Researcher: The target is a bacterial cupin domain protein: MIIDFNQIEEVRIDGFKGGRGELLTRNFVDACNKIMYSILKPGASSGFHTHVCNSEIIYIVSGIATFHYDDHVETATAGQVHYCPMGHSHYMENDTTENLVYFAVVPEHH

The starting nanobody, numbered sequentially along its chain, is: QVQLVESGGGLVQAGGSLRLSCAASGRTESIKAIAWFRRAPGKEREFVAAIRLEKDRTYYTDSVKGRFTISRDHAKNTVSLQMNSLRPEDTAVYYCAADVKLRNTGDESVSWGQGTRVTVSA

Folding the sequences together gives this model.
Amino acid sequence: MIIDFNQIEEVRIDGFKGGRGELLTRNFVDACNKIMYSILKPGASSGFHTHVCNSEIIYIVSGIATFHYDDHVETATAGQVHYCPMGHSHYMENDTTENLVYFAVVPEHH
Amino acid sequence: QVQLVESGGGLVQAGGSLRLSCAASGRTESIKAIAWFRRAPGKEREFVAAIRLEKDRTYYTDSVKGRFTISRDHAKNTVSLQMNSLRPEDTAVYYCAADVKLRNTGDESVSWGQGTRVTVSA
């Protein structure tokens, strides 16, 4: 099957997972995966959260992402992937003046 | 809301055993999985074990495989961690965590217990 994000309604979320600022997201969700195309606005962040029986894979389309991954801080730019495995915790922030655009998958570990 | 209370921590000699329990209350029908994490002095919190409640599928970090067993009592709505062949490096505060499905957003959050201390002496 093909997922066309242009056919999915964009949803605006303020303070995603307890973070700050604005996230714009287009989601396809089934029992196995949450599949997202998202824009994290300048100065915005997700909240710190733990993956218990799932994980998260974030591919950066454009912009610069700062990840707080467990007790480490790391950055990713276009073409790079941030991987948060099961049992780890993270949040993402956009400390820049430009949009952060990313593709993400949250696979469930059934 | 979901509340978690751990019990069963204590002091034990190396090679001994302890059984930790996690009692869940509140909106327990929304819990997808329950896990144990631990924090040793001066270290970050690390994953230990999890049980997914739909089919009781279990997961373990490599260092505890074959020594620790996570299980669920369906009648009492509790999750236990049986810890055998304990080593000094298992010394930590052990936390119960619940992966909770949010009704209104279709998203998830994790609820944490307060922790129970396990000390394994040489």

Modeller: All structures and binding effects here are inferred by computation, not observed in experiments.

Researcher: What happens with Ala35→Leu, Asp99→Asn and Glu108→Leu in the nanobody?

Modeller: This candidate ranks far worse than the start. Originally, Ala35 grazes target Val52, Asp99 rests against it, and binder Glu108 hydrogen-bonds to target Asn54. No reliable binding pose emerges afterwards, and no single substitution can be blamed.

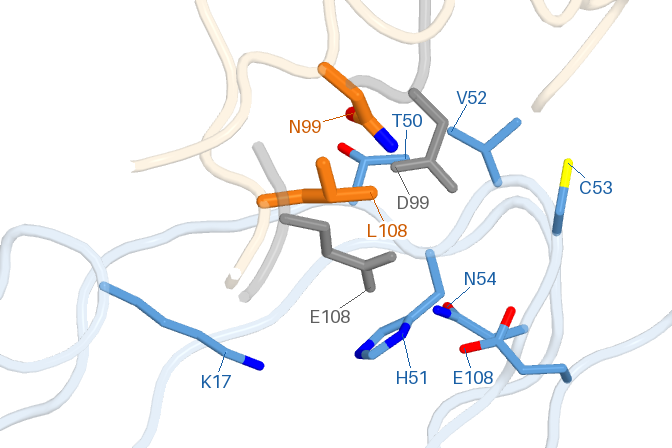
Asp99→Asn and Glu108→Leu near target Val52, Asn54 and Glu108, with old side chains gray, new ones orange and target residues blue. These views use one predicted model apiece and draw its polar contacts as dashes; a bond that most other predictions lack is treated as absent in the text.

Researcher: And Arg52→Lys, Tyr59→Gly and Asp107→Asn?

Modeller: They are predicted to diminish binding sharply. Arg52 forms a salt bridge with target Glu108, Tyr59 lies against target Cys53 and Met86, and Asp107 pairs with target Lys17 and Lys34. With all three altered, the nanobody cannot be placed reliably.

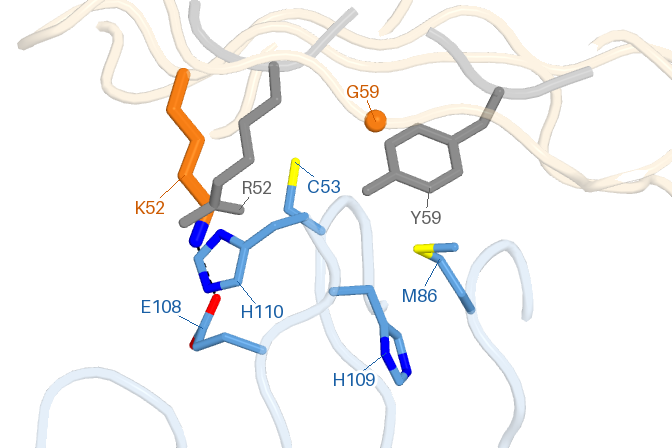
Arg52→Lys and Tyr59→Gly near target Cys53, Met86 and Glu108.

Researcher: How about Ala50→Trp with Glu108→Leu?

Modeller: That ranks worse. Trp50 presses against target Cys53 and Met86, which alanine hardly reaches, but Leu108 gives up the hydrogen bond to target Asn54. Binder Ala33, Phe47 and Arg57 also lose contacts, perhaps because the bulky ring shifts the fit.

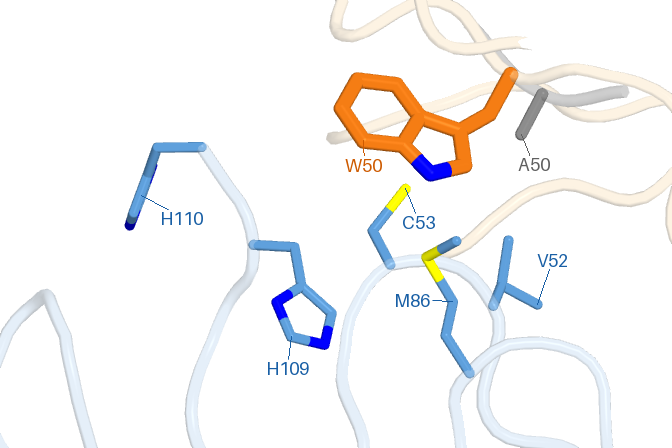
Ala50→Trp beside target Cys53 and Met86.

Researcher: What do Thr105→Tyr and Glu108→Asp do?

Modeller: The candidate ranks better and becomes the current lead. In CDR3, Tyr105 meets target Val29, Asp30 and Ala31, where threonine has no consistent partner. The shorter Asp108 loses the bond to target Asn54 and stays near the like-charged target Glu108, while binder Asp107 loses target Lys17. The new aromatic packing may outweigh these costs, though neither substitution is tested alone.

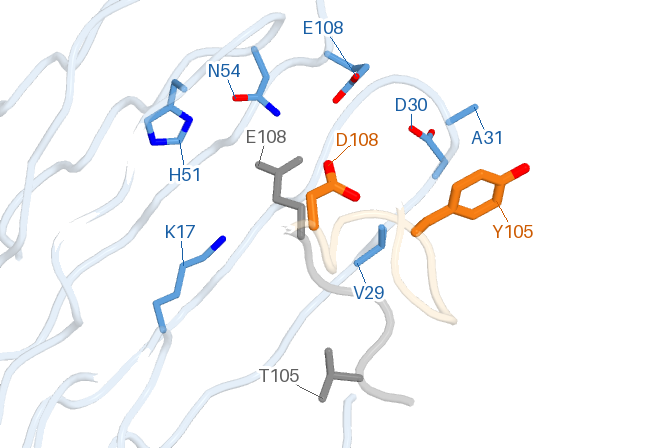
Thr105→Tyr and Glu108→Asp with target Val29, Asp30, Ala31 and Asn54.

Researcher: On that lead, what about Arg52→Lys and Asp99→Tyr?

Modeller: Predicted binding diminishes greatly. Arg52 touches target Cys53 and His110 besides pairing with target Glu108, and Asp99 sits against target Val52. Lysine's shorter reach or tyrosine's bulk could matter, but the resulting pose is too uncertain to tell.

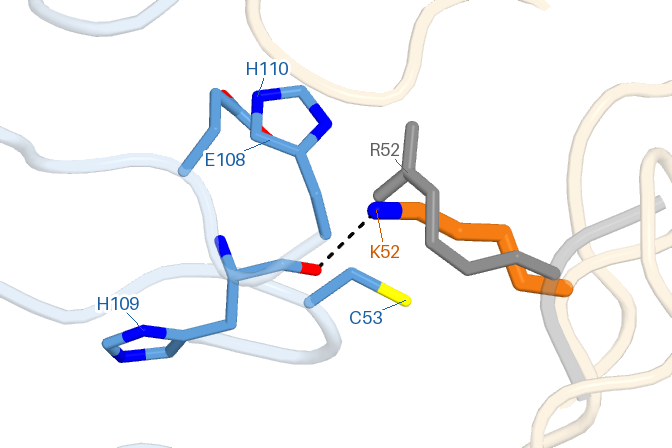
Arg52→Lys near target Cys53, Glu108 and His110.

Researcher: And Lys32→Arg with Tyr59→Asn?

Modeller: This pair ranks far worse, with no dependable pose. In the lead, Lys32 pairs with target Glu108, and Tyr59 adds hydrogen bonds to the backbone of target His109 and His110 to its packing. Arginine keeps the charge, but asparagine lacks tyrosine's ring and reach.

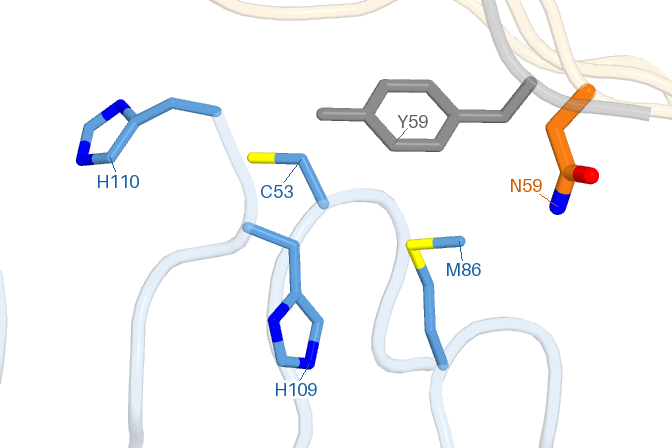
Tyr59→Asn near target Cys53, Met86, His109 and His110.

Researcher: What follows from Ala35→Lys and Tyr59→Phe?

Modeller: They rank much worse, leaving the complex uncertain. Phenylalanine lacks the hydroxyl that can bond to the target backbone, while lysine puts a long, charged chain near the nonpolar target Val52. Either could be responsible.

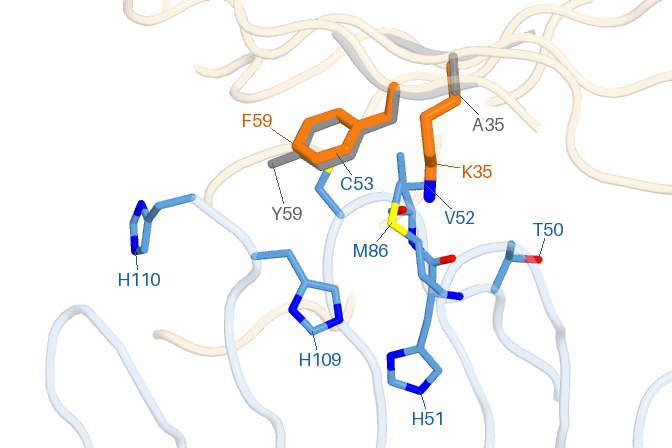
Tyr59→Phe and Ala35→Lys laid onto the earlier design's pose, near target Val52, His109 and His110.

Researcher: What about Asp99→Gly alone?

Modeller: It ranks worse. Glycine removes a negative charge near target Glu108, but also most of the contact with target Val52. Although binder Asp107 and Asp108 gain bonds to target Lys34 and Asn54, lost packing or added loop flexibility seems to cost more.

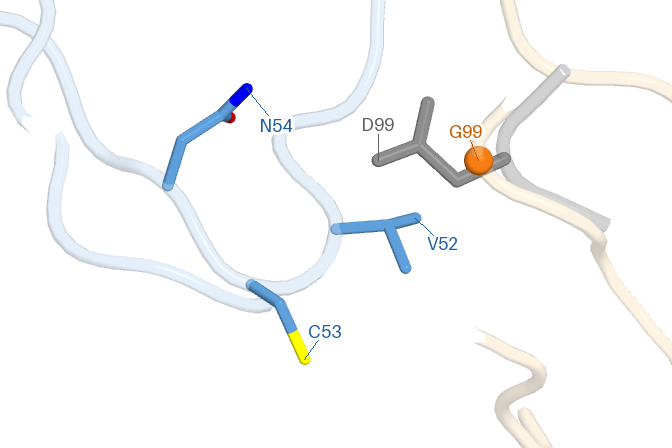
Asp99→Gly beside target Val52, Cys53 and Asn54.

Researcher: And Ala35→Leu, Arg57→Phe and Gly106→Trp?

Modeller: Binding is predicted to diminish steeply. In the lead, Ala35 skims target Val52, Arg57 bonds to the backbone of target His110, and Gly106's backbone bonds to target Lys34. Crowding is plausible, but there is no trustworthy pose to confirm it.

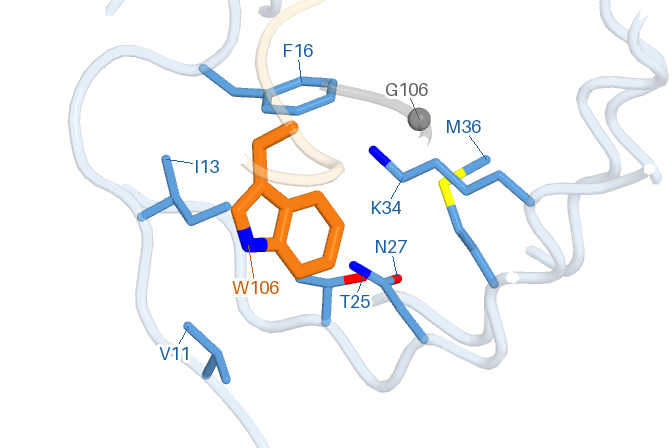
Gly106→Trp laid onto the earlier design's pose, near target Phe16, Asn27 and Lys34.

Researcher: How does Asp99→Met fare?

Modeller: It is predicted to boost binding and joins the current lead. Aspartate packs only against target Val52, whereas methionine covers target Val52, Cys53 and Asn54. Binder Asp107 also regains its salt bridge to target Lys34. A flexible, uncharged chain probably fills this patch without repelling target Glu108.

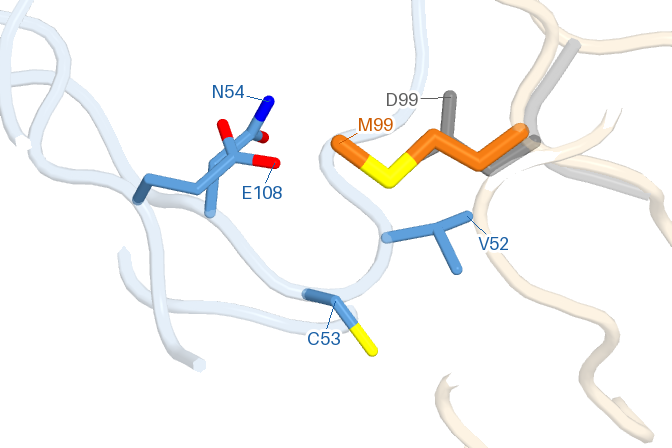
Asp99→Met with target Val52, Cys53, Asn54 and Glu108.

Researcher: What about Arg57→Ser with Met99→Trp?

Modeller: That candidate ranks far worse. Serine scarcely reaches target His110 and loses the backbone hydrogen bond. Tryptophan keeps target Val52 and Cys53 but trades target Asn54 for Glu108, so its rigid ring may fit less well.

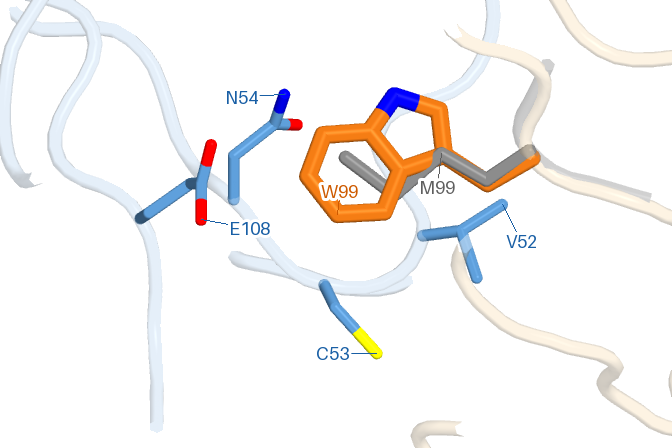
Met99→Trp near target Val52, Cys53, Asn54 and Glu108.

Researcher: And Arg52→Ile with Tyr59→Ala?

Modeller: These greatly diminish predicted binding, and no convincing pose remains. Isoleucine cannot form arginine's salt bridge to target Glu108, and alanine is too small to span target Cys53, Met86, His109 and His110 as tyrosine does.

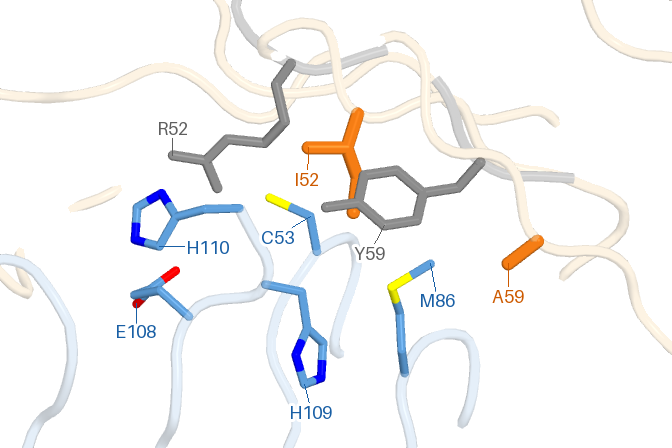
Arg52→Ile and Tyr59→Ala near target Cys53, Met86 and Glu108.

Researcher: What comes of Leu53→Trp, Lys55→Gly and Arg57→Asn?

Modeller: The candidate ranks better, so all three enter the current lead. Asn57 keeps the backbone hydrogen bond to target His110 and also nestles against that residue, while binder Met99 gains contact with target Glu108. CDR2 positions 53 and 55 have no consistent target partner before or after, so the contacts leave their contribution unexplained.

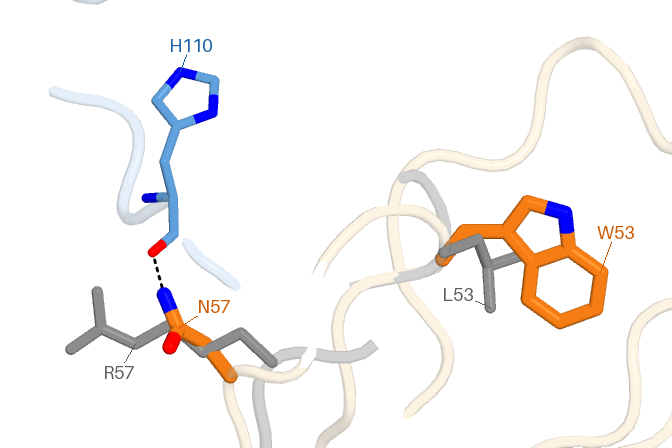
Arg57→Asn and Leu53→Trp with target His110.

Researcher: How about Glu29→Phe, Met99→Ala and Tyr105→Leu?

Modeller: Together they rank worse. Of methionine's partners, alanine retains only target Val52. Tyr105, which in this lead lies against target Val11 and Ile13, gives way to a leucine whose backbone bonds to target Lys34. Binder position 29 makes no stable contact either way, so reduced CDR3 packing is the likelier cause.

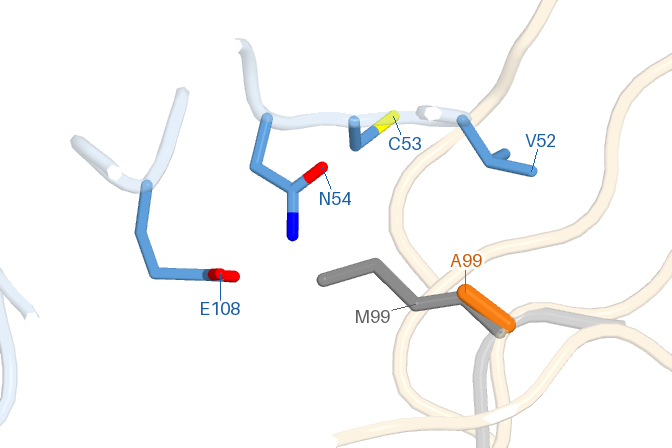
Met99→Ala near target Val52, Cys53, Asn54 and Glu108.

Researcher: And Tyr59→Ile, Tyr105→His and Gly106→Asp?

Modeller: This set ranks far worse. Ile59 touches target Met86 and His109 but loses target Cys53 and the backbone hydrogen bonds. His105 finds no regular partner. Asp106 sits more closely against target Val29 and Lys34 than glycine does, apparently without compensating.

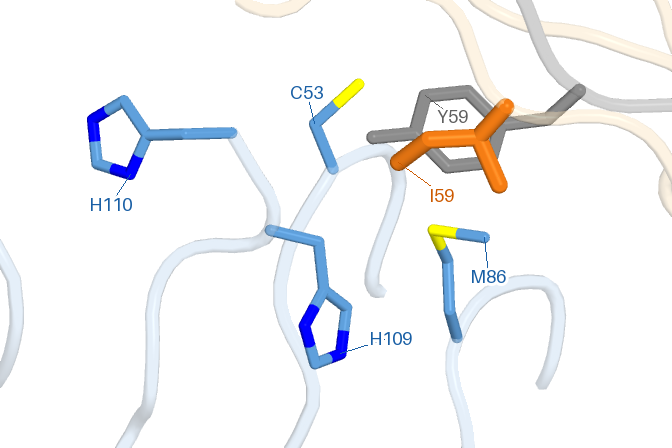
Tyr59→Ile beside target Cys53, Met86, His109 and His110.

Researcher: What does Lys32→Asn do alone?

Modeller: It is predicted to diminish binding severely. The CDR1 salt bridge to target Glu108 disappears, and asparagine makes no lasting contact instead. Binder Arg52 and Met99 also lose contacts. As a lone substitution, it suggests that a long, positive side chain matters here.

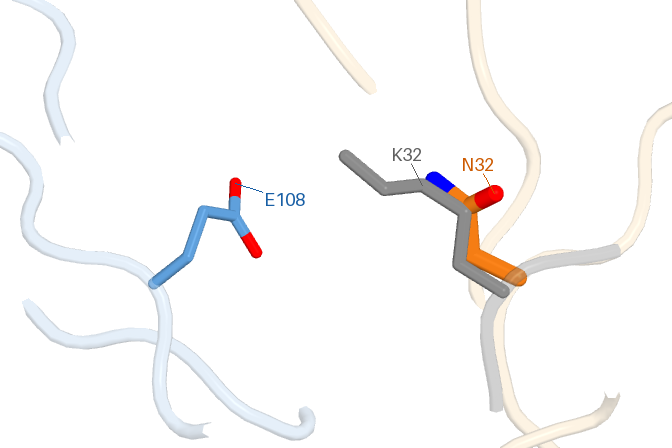
Lys32→Asn with target Glu108.

Researcher: What about Asn57→Ser, Asp108→Glu and Ser109→Tyr?

Modeller: They rank much worse. Ser57 again lacks the hydrogen bond to target His110. Binder Glu108 bonds to target Asn54, but the lead's bond from the Asp108 backbone to target Lys17 is gone. Tyr109 adds no stable contact.

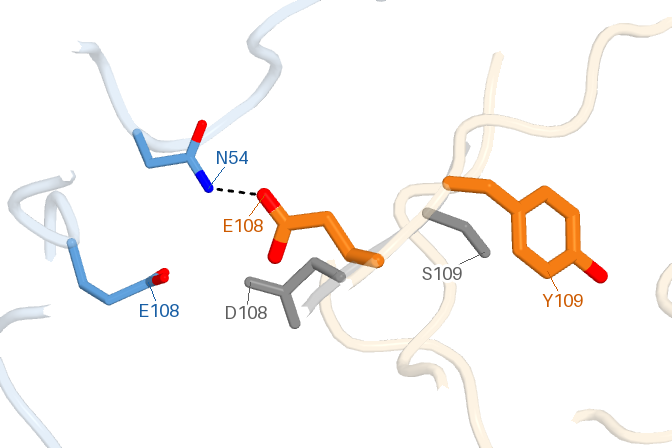
Asp108→Glu and Ser109→Tyr with target Asn54 and Glu108.

Researcher: And Ala33→Ile, Met99→Lys and Asp108→Thr?

Modeller: Modelled binding diminishes sharply, with no reliable pose. Ala33 and Met99 both lean on target Cys53 in the lead, and Asp108's backbone bonds to target Lys17. Added bulk or a buried charge might disturb that close fit.

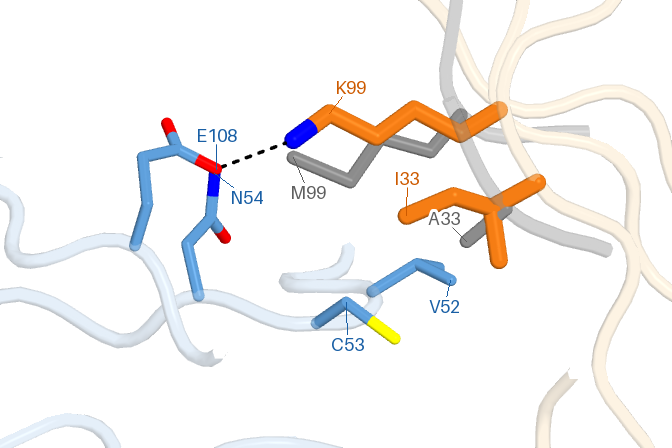
Met99→Lys and Ala33→Ile near target Val52, Cys53 and Glu108.

Researcher: How do Met99→Ala and Gly106→Leu fare?

Modeller: The candidate ranks worse. Leu106 settles against target Val29, which glycine only brushes, but Ala99 again keeps just target Val52, and binder Arg52 loses target Cys53. This fits a need for a longer side chain at 99, though alanine is never tested alone.

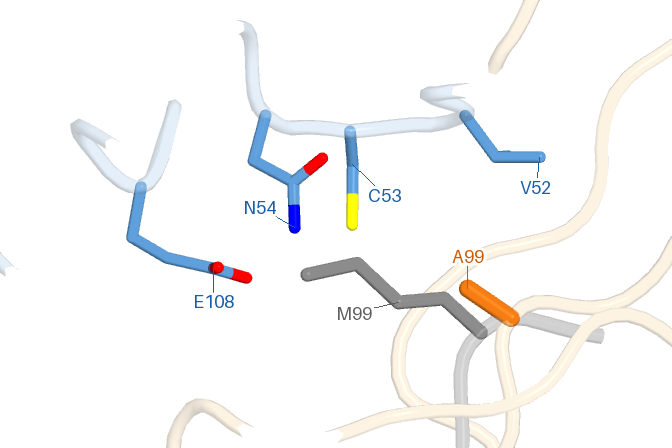
Met99→Ala beside target Val52, Cys53 and Asn54.

Researcher: Which design ranks best overall?

Modeller: The one carrying Leu53→Trp, Lys55→Gly, Arg57→Asn, Asp99→Met, Thr105→Tyr and Glu108→Asp. It ranks far better than the start, and its interface is confidently predicted: QVQLVESGGGLVQAGGSLRLSCAASGRTESIKAIAWFRRAPGKEREFVAAIRWEGDNTYYTDSVKGRFTISRDHAKNTVSLQMNSLRPEDTAVYYCAAMVKLRNYGDDSVSWGQGTRVTVSA

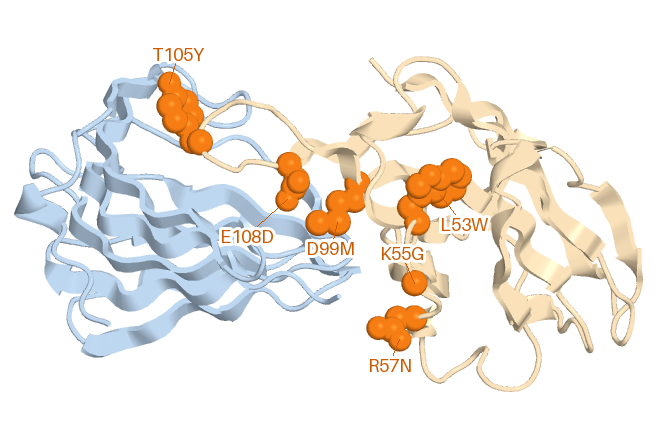
The final complex, with the target pale blue, the binder pale orange and side chains that differ from the start as orange spheres.

Researcher: What does this target want from a binder?

Modeller: The predictions favor positive side chains facing target Glu108, from binder Lys32 and Arg52, with clearer evidence for Lys32. At 99 they favor flexible, uncharged methionine across target Val52, Cys53 and Asn54. They also favor hydrogen bonds to the backbone of target His109 and His110: Asn57 reaches the latter, and Tyr59 reaches both while its ring covers target Cys53 and Met86.

Around these, Tyr105 meets the hydrophobic target Val11 and Ile13, Asp107 pairs with target Lys34, and framework Phe37, Phe47 and Trp112 together cover target Thr50, Met86 and Gly87.

The predictions argue directly against asparagine at binder position 32 and glycine at 99. Less firmly, since these come only in combinations, they argue against replacing Arg52 or Tyr59, enlarging Ala33, Ala35, Ala50 or Gly106, serine at 57, and alanine, lysine or large aromatic rings at 99.